A tryptophan sits in a loop of this target, a broad aromatic surface beside a tyrosine, a proline and a lysine, and both chains of the starting antibody lay against it. The target was a WYL domain-containing protein from Secundilactobacillus, possibly one domain of a longer chain. The binder was an antibody Fv. All structures and binding outcomes described here are computational predictions, and none was measured in the laboratory.

Target sequence: MLPGGKKINYKFRYWAYPQTALDKLPNSRVTHTYPDGSVDIEGADLGAQGALLWVLSQGKNLKVIRPQSLVDLVKANLKATLAFYEDDAE

Starting heavy and light chains: VH: QVQLQQPGAELVKPGASVKLSCKASGYTETIYDTNWVKQRPGQGLEWIGNILTGDDVTNYNERFKSKATLTVDTSSSTAYMQLSSLTSDDSAVYYCARGEDSETPFAYWGQGTLVTVSA VL: EIVMTQAAPSVPVTPGESVSISCRSSKSLLDFRGNTALYWFLQRPGQSPQLLIYRASNRHSGVPDRFSGSGSGTAFTLRISRVEAEDVGVYYCLQAVEDTATFGAGTKLELK

The two are predicted to dock like this:
């Protein structure tokens, strides 16, 4: 169970094994299945900080569809993180 | 090793319905997708739709939404496709297929069920 | 809907030769993760389809290395080097980038 804080209702597109996400996200469910084997996963009442940490851990296997507030946090975190390494690419 | 078992043939009359089965064995996951594919004699392959076991979520090719209904019995690891209001255009081999993992869809195929619709 | 085109309905080949089978899509098959959702199958006479190549260029387990896939965007090629008699059958491409999947019409590989 992810820790508390502000609660969110969410929808993710998920390309790894669906059971991995369903085990991590209490009361989540699959709401759509795609021919490539990926799924949409929805749920409610998830702590926003724990959600951010887990979402970031999944890399490109997970796309946040909603809420926009979580999308914005993911984008900000990834942008800031990428900036640490941009001078190193030279 | 994953295996998908389908009955070999079904002979049905126009206007009737038929329910095709696809029994999975040899896998360890409780949630997996099952795809259904149509092949008319001498013709190519058409994707009908898929169903995710465990959550019973379906996704259909628009051309088959009024023809096919996908269901699953998770206790028996069996997926079903019901075809309704059968016509001669529905005479075909129907395959089920399952992914190996989330990166490799359509990795395992059943032997197919030949549906023959005759007056 | 994405249209998948395999322009050649059949390709004759002599055993030991190499052959290429083409597939084109009406839209890019690049998914959100940067993978190309293009798959190749072989259906031998009287058999179920068999997955050969996933994500445009990856051989499925047990597929001989004389099969290779290439291409990106909207144009794709399956290459079979040193064709053997067991390679006879119909080859299909499949896209799975969007909400629905679409097969090409198939290309039959025939021995001369």
């Amino acid at each position: 169970m992810l820790p508390g804080g502000k609660k969110i209702n969410y929808k993710f597109r998920y390309w790894a094994y669906p059971q991995t996400a369903l085990d991590k996200l209490p009361n989540s469910r699959v709401t759509h299945t795609y021919p490539d084997g990926s799924v949409d996963i929805e749920g409610a009442d998830l702590g926003a900080q724990g959600a951010l940490l887990w979402v970031l851990s999944q890399g490109k296997n997970l796309k946040v569809i909603r809420p926009q507030s979580l999308v914005d946090l993911v984008k900000a975190n990834l942008k800031a993180t990428l900036a640490f390494y941009e001078d190193d690419a030279e | 090793q994953v295996q998908l078992q389908q009955p070999g043939a079904e002979l049905v009359k126009p206007g009737a319905s038929v329910k095709l089965s696809c029994k999975a064995s040899g896998y360890t996951e409780t949630i997996y997708d099952t795809n259904w594919v149509k092949q008319r004699p001498g013709q190519g392959l058409e994707w009908i739709g898929n169903i995710l076991t465990g959550d019973d979520v379906t996704n259909y090719n628009e051309r088959f939404k009024s023809k096919a209904t996908l269901t699953v019995d998770t206790s028996s690891s069996t997926a079903y496709m019901q075809l309704s209001s059968l016509t001669s255009d529905d005479s075909a081999v129907y395959y089920c297929a399952r992914g190996e993992d989330s990166e490799t869809p359509f990795a395992y195929w059943g032997q197919g069920t030949l549906v023959t619709v005759s007056a | 809907e994405i249209v998948m085109t395999q322009a050649a309905p059949s390709v004759p080949v002599t055993p030991g030769e190499s052959v290429s089978i083409s597939c084109r899509s009406s839209k890019s098959l690049l998914d959100f993760r940067g993978n190309t959702a293009l798959y190749w199958f072989l259906q031998r006479p009287g058999q179920s389809p068999q997955l050969l190549i996933y994500r445009a260029s990856n051989r499925h387990s047990g597929v001989p290395d004389r099969f290779s896939g290439s291409g990106s965007g909207t144009a794709f090629t399956l290459r079979i080097s040193r064709v053997e008699a067991e390679d006879v059958g119909v080859y299909y491409c499949l896209q799975a980038v969007e909400d629905t999947a679409t097969f090409g019409a198939g290309t039959k590989l025939e021995l001369k």

Residues are numbered sequentially along each chain. The tryptophan is target Trp15, followed by Ala16 and Tyr17 and then by a helix carrying Pro18, Gln19 and Leu22. A strand from Arg29 to Tyr34 runs into a loop with Pro35 and Asp36, and Lys60 and Asn61 lie in another loop. In the starting model the heavy chain covered the helix and strand, while the light chain reached Trp15, Pro35, Asp36 and Asn61.

## Round 1: heavy-chain S102P

The first mutation, S102P, lay in heavy-chain CDR-H3. By the model, the mutant was more likely to bind than the starting design, and it became the parent sequence. Ser102 had hydrogen-bonded to the backbone of target Trp15 and rested on Ala16. Pro102 gave up that bond and lay against Ala16 and Tyr17. Proline's rigid ring may have held the loop in a favourable shape, which would offset the lost bond.

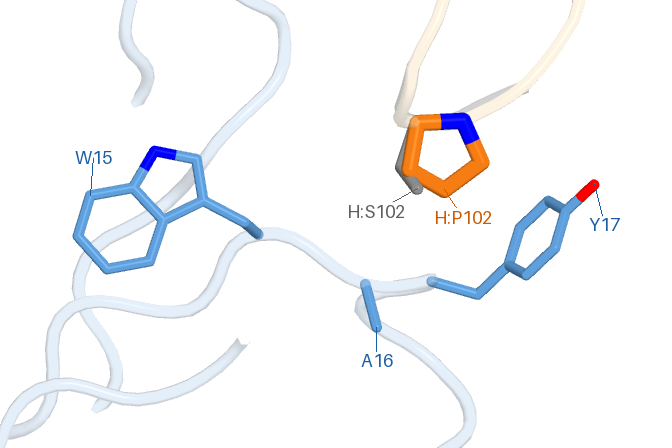
Heavy-chain S102P, with the old side chain in gray, the new one in orange and target Trp15, Ala16 and Tyr17 in blue. Dashes in these pictures mark polar contacts in a single prediction; the text goes by what most predictions agree on, which may be fewer bonds.

## Round 2: light-chain A96L

In CDR-L3, A96L replaced a small side chain with a larger nonpolar one. Predicted affinity rose, and the mutation was carried forward alongside heavy-chain Pro102. Both Ala96 and Leu96 touched target Pro35 and Asp36, so the partners did not change. Leucine's greater bulk probably covered more of the nonpolar proline. Nearby, light-chain Asp99 also came into contact with target Tyr34.

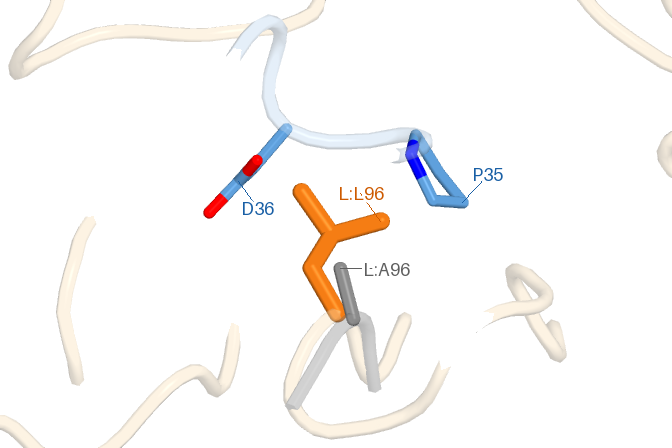
Light-chain A96L beside target Pro35 and Asp36.

## Round 3: heavy-chain D55N

D55N, in CDR-H2, removed a negative charge while nearly preserving the side chain's size. The mutation was predicted to be harmless, with no real change in affinity, and the parent sequence stood. Asp55 had made only slight contact with target Leu22 and Val30, and Asn55 rested against Val30. Neither neighbour carries a charge, which may be why losing one mattered little.

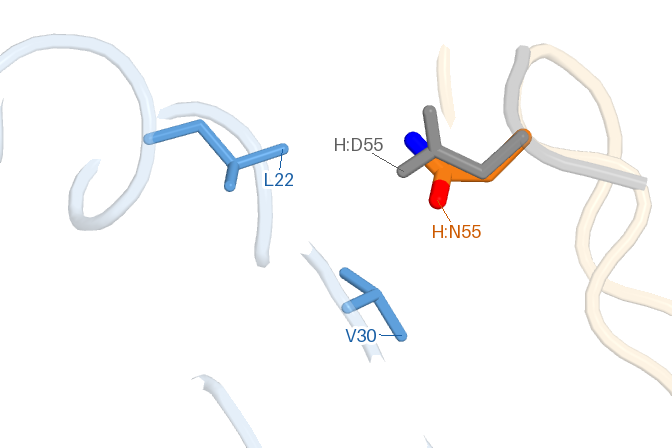
Heavy-chain D55N near target Leu22 and Val30.

## Round 4: heavy-chain D55E

The same position was then lengthened with its charge kept, as D55E. Predicted affinity was again about level with that of the parent sequence, which was retained. Glu55 reached further than Asp55, touching target Leu22 and Val30 more fully and hydrogen-bonding to the backbone of Val30. These added contacts brought no predicted gain, perhaps because a longer, flexible side chain pays a cost to be held in place.

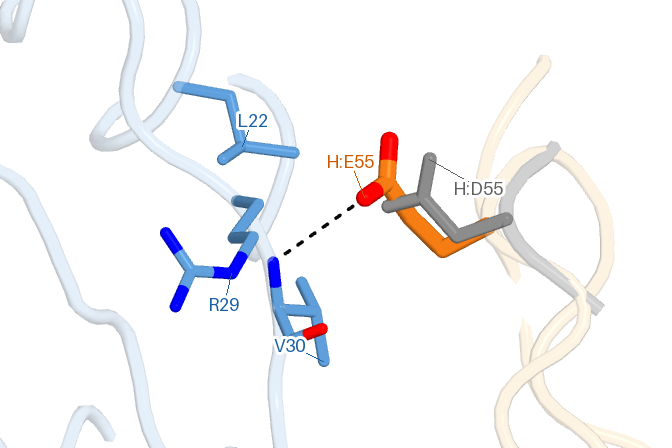
Heavy-chain D55E near target Leu22, Arg29 and Val30.

## Round 5: heavy-chain P102S and light-chain D99S

Two mutations came together here: P102S, which restored the original CDR-H3 serine, and D99S in CDR-L3. The double mutant was expected to be a weaker binder than the parent sequence and was set aside. Pro102 had lain on target Ala16 and Tyr17, whereas Ser102 only grazed Trp15. Asp99 had hydrogen-bonded to His32, and Ser99 kept contact with Tyr34 alone. The shorter, uncharged serine may have cost the histidine contact, but the pair cannot show how the loss was divided.

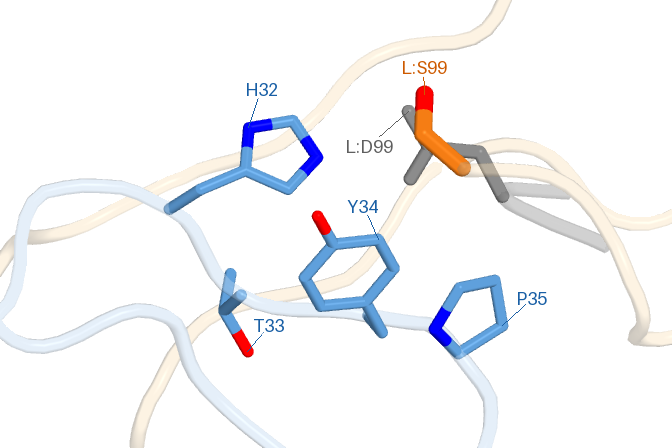
Light-chain D99S near target His32, Thr33, Tyr34 and Pro35.

## Round 6: light-chain R33I

R33I exchanged a long, charged CDR-L1 side chain for a branched, nonpolar one. It was predicted to be very harmful, and the arginine stayed. Arg33 had rested on target Trp15 and Lys60, its side chain hydrogen-bonding to Asn61 and its own backbone to Lys60. Ile33 kept only the contact with Trp15. A nonpolar side chain cannot replace the polar link to Asn61, which is a likely source of the large loss.

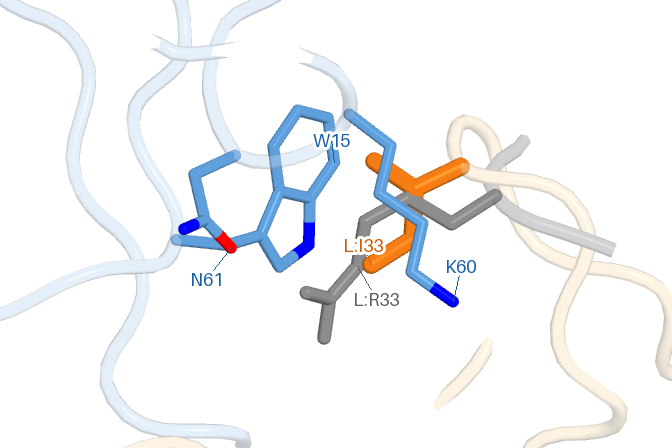
Light-chain R33I facing target Trp15, Lys60 and Asn61.

## Round 7: heavy-chain F106I

F106I replaced an aromatic ring near the end of CDR-H3 with a smaller aliphatic side chain. By the model, the mutant was neither more nor less likely to bind, so the parent sequence was unchanged. Phe106 had made only marginal contact with target Pro35, and Ile106 did the same. With so little contact at stake, the ring was probably not needed for binding.

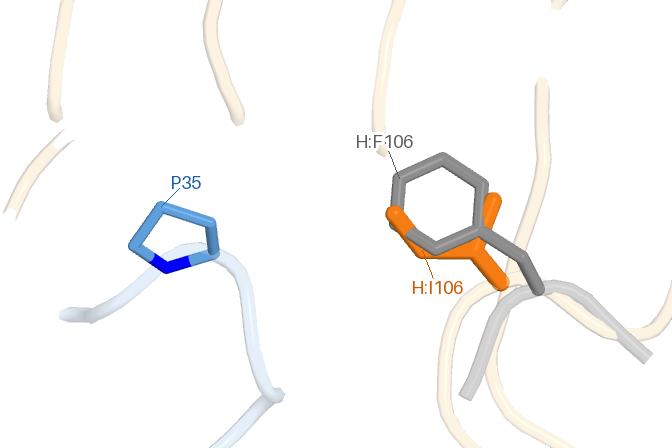
Heavy-chain F106I near target Pro35.

## Round 8: light-chain R33M and E98Y

This round joined R33M in CDR-L1 to E98Y in CDR-L3. Predicted affinity fell steeply, and neither mutation was kept. Met33 still lay against target Trp15 and Lys60, as Arg33 had, but both of the arginine's hydrogen bonds were gone. Residue 98 made only slight contact with Pro35 as either glutamate or tyrosine. The loss of the polar link to Asn61 may again have weighed heavily, although the pairing leaves the share of E98Y open.

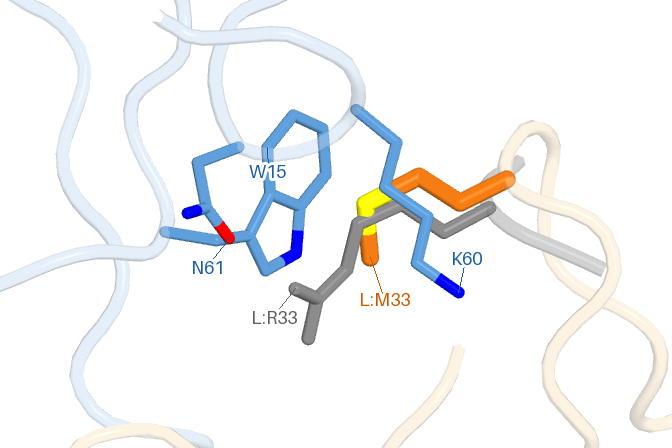
Light-chain R33M facing target Trp15, Lys60 and Asn61.

## Round 9: heavy-chain L52P

L52P placed a proline in CDR-H2, where the parent sequence had leucine. The mutant was expected to be a far weaker binder and was rejected. Leu52 had sat against target Val30 and Val39, a nonpolar patch of the strands. For Pro52 the model settled on no reliable placement, so its contacts cannot be described. Proline's smaller side chain and restricted backbone may both have been unsuited to this position.

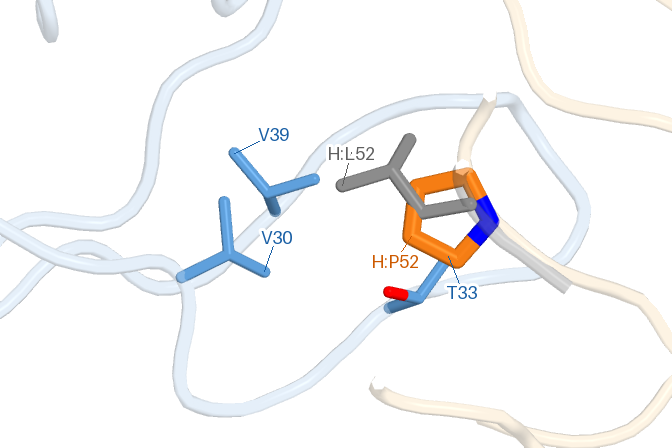
Heavy-chain L52P near target Val30, Thr33 and Val39.

## Round 10: heavy-chain D101I

Next to Pro102 in CDR-H3, D101I exchanged a negative charge for a nonpolar side chain. Predicted affinity was lower, and Asp101 remained. The contacts do not explain this result: aspartate and isoleucine each made only slight contact with target Tyr17. The lost charge might have mattered to the loop itself, but the model gives no direct evidence of that.

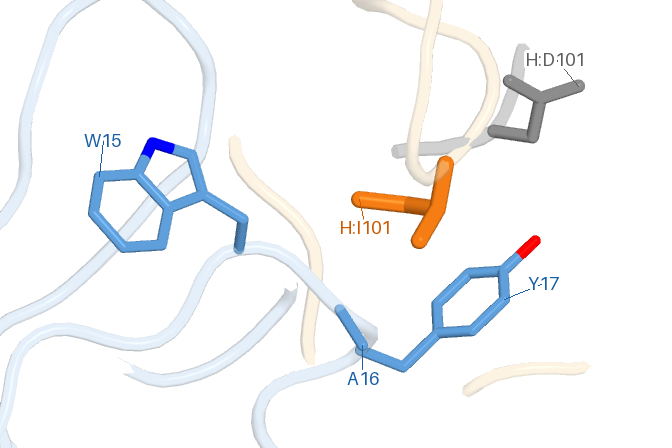
Heavy-chain D101I near target Trp15, Ala16 and Tyr17.

## Round 11: light-chain R33L

R33L returned to CDR-L1 with another nonpolar replacement, this time on its own. It was predicted to be severely harmful, and the parent sequence kept its arginine. Leu33 still touched target Trp15 and Lys60, yet the side-chain bond to Asn61 and the backbone bond to Lys60 were both absent. Nonpolar contact with the tryptophan therefore seems insufficient without the arginine's polar group.

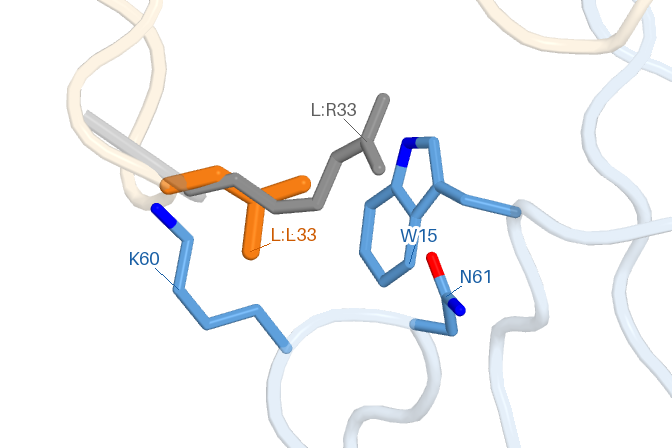
Light-chain R33L facing target Trp15, Lys60 and Asn61.

## Round 12: heavy-chain N59K

N59K put a longer, positively charged side chain in CDR-H2. The model rated the mutant less likely to bind, and it was not adopted. Asn59 had rested on target Thr33 and hydrogen-bonded to its backbone. Lys59 lost that bond and only skimmed His32 and Thr33. The compact amide was probably a better fit for this site than a long, charged chain.

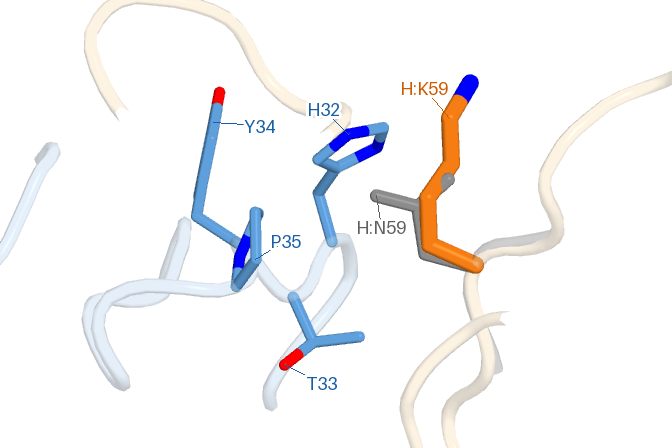
Heavy-chain N59K near target His32, Thr33, Tyr34 and Pro35.

## Round 13: heavy-chain I31S and P102V

Two heavy-chain loops changed at once, through I31S in CDR-H1 and P102V in CDR-H3. Together the mutations were predicted to be harmful, and the parent sequence was kept. Ile31 had covered target Pro18 and Gln19 on the helix, but Ser31 made no lasting contact. Val102 moved from Ala16 and Tyr17 to Trp15. The small, polar serine could not supply isoleucine's nonpolar cover, a plausible part of the loss, though the round does not separate the two effects.

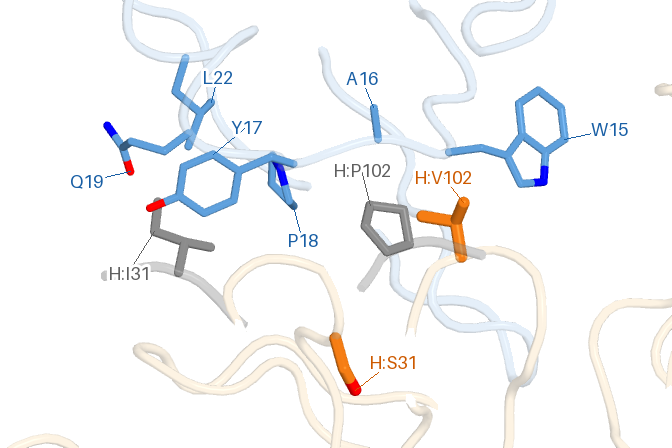
Heavy-chain P102V and I31S near target Trp15, Ala16, Tyr17, Pro18, Gln19 and Leu22.

## Round 14: heavy-chain N35V

N35V replaced a polar amide at the end of CDR-H1 with a nonpolar side chain. The mutant was expected to bind about as well as the parent sequence, which it did not displace. Both Asn35 and Val35 made only marginal contact with target Pro35. Elsewhere, heavy-chain Asp33 gained a hydrogen bond to Thr33, without a visible benefit. The position probably made too little contact for its polarity to matter much.

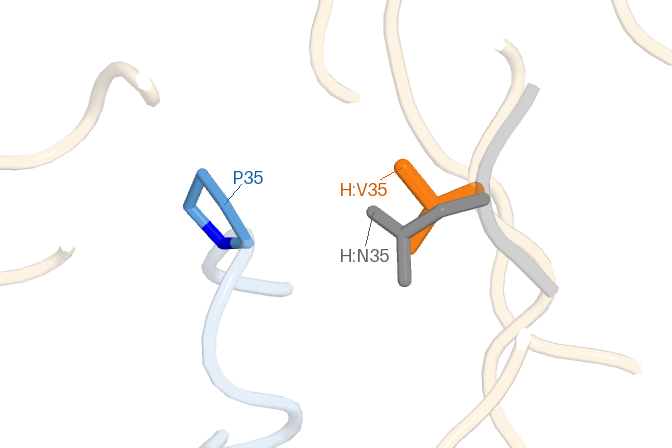
Heavy-chain N35V near target Pro35.

## Round 15: light-chain F32I and A37L

Both mutations of this round fell in CDR-L1: F32I and A37L. Predicted affinity was higher for the pair, and both were carried into a new parent sequence with heavy-chain Pro102 and light-chain Leu96. Ile32 kept Phe32's contact with target Trp15, while Leu37 reached Asp36, which Ala37 had not touched. Leucine's extra length may have helped, but the gain cannot be assigned to either mutation. It came despite the loss of several contacts elsewhere.

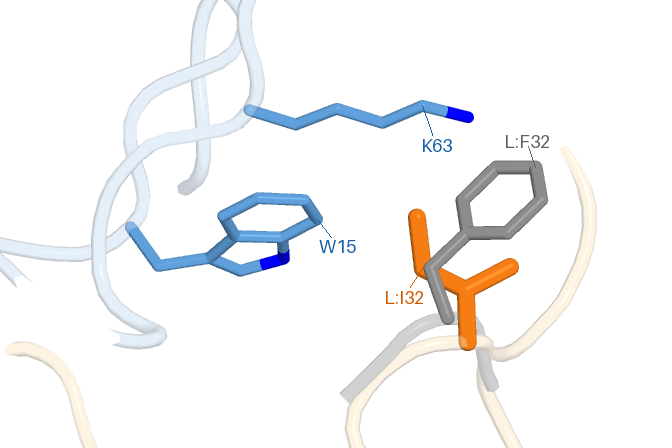
Light-chain F32I near target Trp15 and Lys63.

## Round 16: heavy-chain L52F

L52F brought a large aromatic side chain to the CDR-H2 position tested earlier with proline. Predicted affinity was essentially unchanged, so Leu52 stayed. Phe52 touched target Pro18, Leu22, Val30, Thr33 and Val39, many more residues than leucine had. At the same time, heavy-chain Thr30 lost its hydrogen bond to Gln19, and Ile31 lost contact with Pro18. The larger ring may have gained contacts at its neighbours' expense.

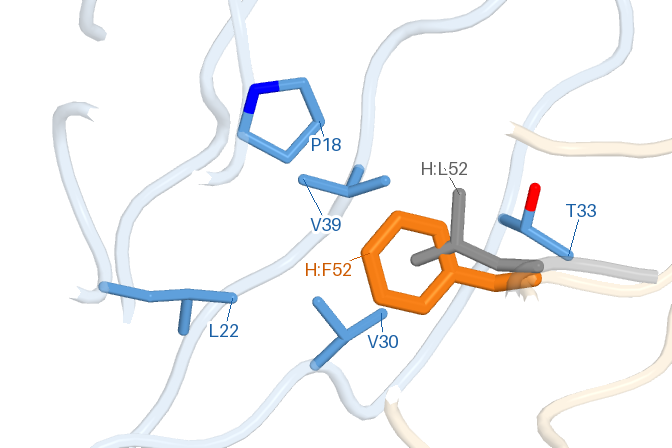
Heavy-chain L52F near target Pro18, Leu22, Val30, Thr33 and Val39.

## Round 17: heavy-chain D55N and P102S

D55N in CDR-H2 was combined with P102S in CDR-H3. The double mutant was a weaker binder by prediction, and the parent sequence held. Asn55 kept contact with target Val30 but lost Asp55's hydrogen bond to that residue's backbone. Ser102 bonded to the backbone of Trp15 and left Ala16 and Tyr17. D55N had been neutral in the earlier parent, so the loss of proline's rigidity is the likelier cause, though not a proven one.

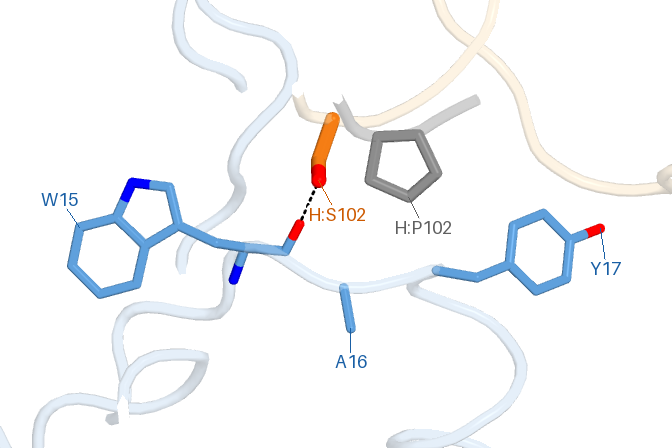
Heavy-chain P102S near target Trp15, Ala16 and Tyr17.

## Round 18: heavy-chain P102V

P102V was now tested alone. It was predicted to be harmful, and Pro102 was retained. Val102 touched target Ala16 and Tyr17 just as proline had, so the direct contacts do not account for the drop. Valine is also nonpolar but lacks proline's ring, which again suggests that loop rigidity contributed.

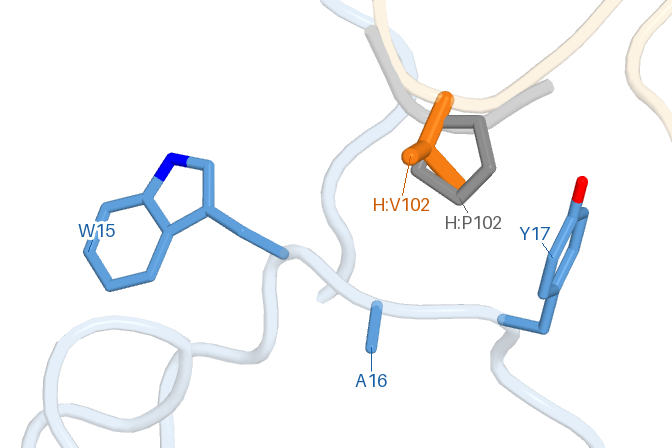
Heavy-chain P102V near target Trp15, Ala16 and Tyr17.

## The final design

The best design was the parent sequence set in round 15, carrying heavy-chain S102P and light-chain A96L, F32I and A37L. Its predicted affinity was far higher than that of the starting design.

Final heavy and light chains: VH: QVQLQQPGAELVKPGASVKLSCKASGYTETIYDTNWVKQRPGQGLEWIGNILTGDDVTNYNERFKSKATLTVDTSSSTAYMQLSSLTSDDSAVYYCARGEDPETPFAYWGQGTLVTVSA VL: EIVMTQAAPSVPVTPGESVSISCRSSKSLLDIRGNTLLYWFLQRPGQSPQLLIYRASNRHSGVPDRFSGSGSGTAFTLRISRVEAEDVGVYYCLQLVEDTATFGAGTKLELK

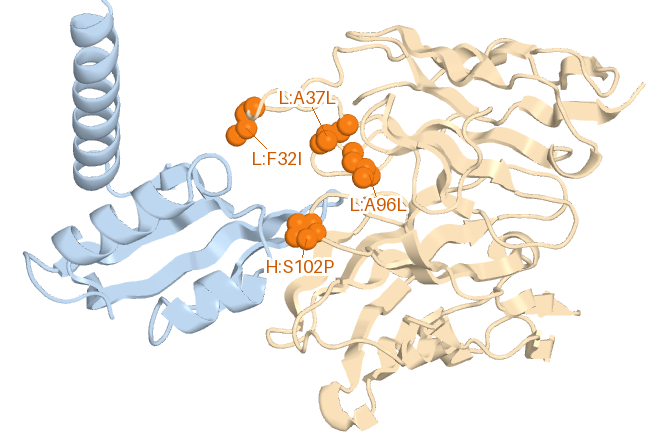
The whole final complex, with the target in pale blue, the binder in pale orange and the side chains that differ from the start as orange spheres.

## What this target wants from a binder

The predictions most strongly favoured an arginine at light-chain 33, where it could lie on target Trp15 and Lys60 and bond to Asn61. Isoleucine and leucine each brought a large predicted loss there, as did methionine alongside a second mutation. At heavy-chain 102 they favoured proline over serine and valine, probably for its rigidity as much as its contacts.

Heavy-chain 52 called for a sizeable nonpolar side chain against Val30 and Val39: leucine and phenylalanine were predicted to serve about equally, while proline was to be avoided. Heavy-chain 59 suited a compact asparagine, able to bond to the backbone of Thr33, better than lysine. Leucine at light-chain 96 was preferred to alanine against Pro35. Aspartate was favoured over isoleucine at heavy-chain 101, for reasons the contacts leave unclear.

Other lessons are less certain. Isoleucine at heavy-chain 31 and aspartate at light-chain 99 appear worth keeping, but each was altered only alongside a change at Pro102. Light-chain Ile32 and Leu37 were favoured only as a pair. Heavy-chain positions 35, 55 and 106 tolerated the single changes tried, so they offer room for variation but little prospect of predicted gain from those substitutions.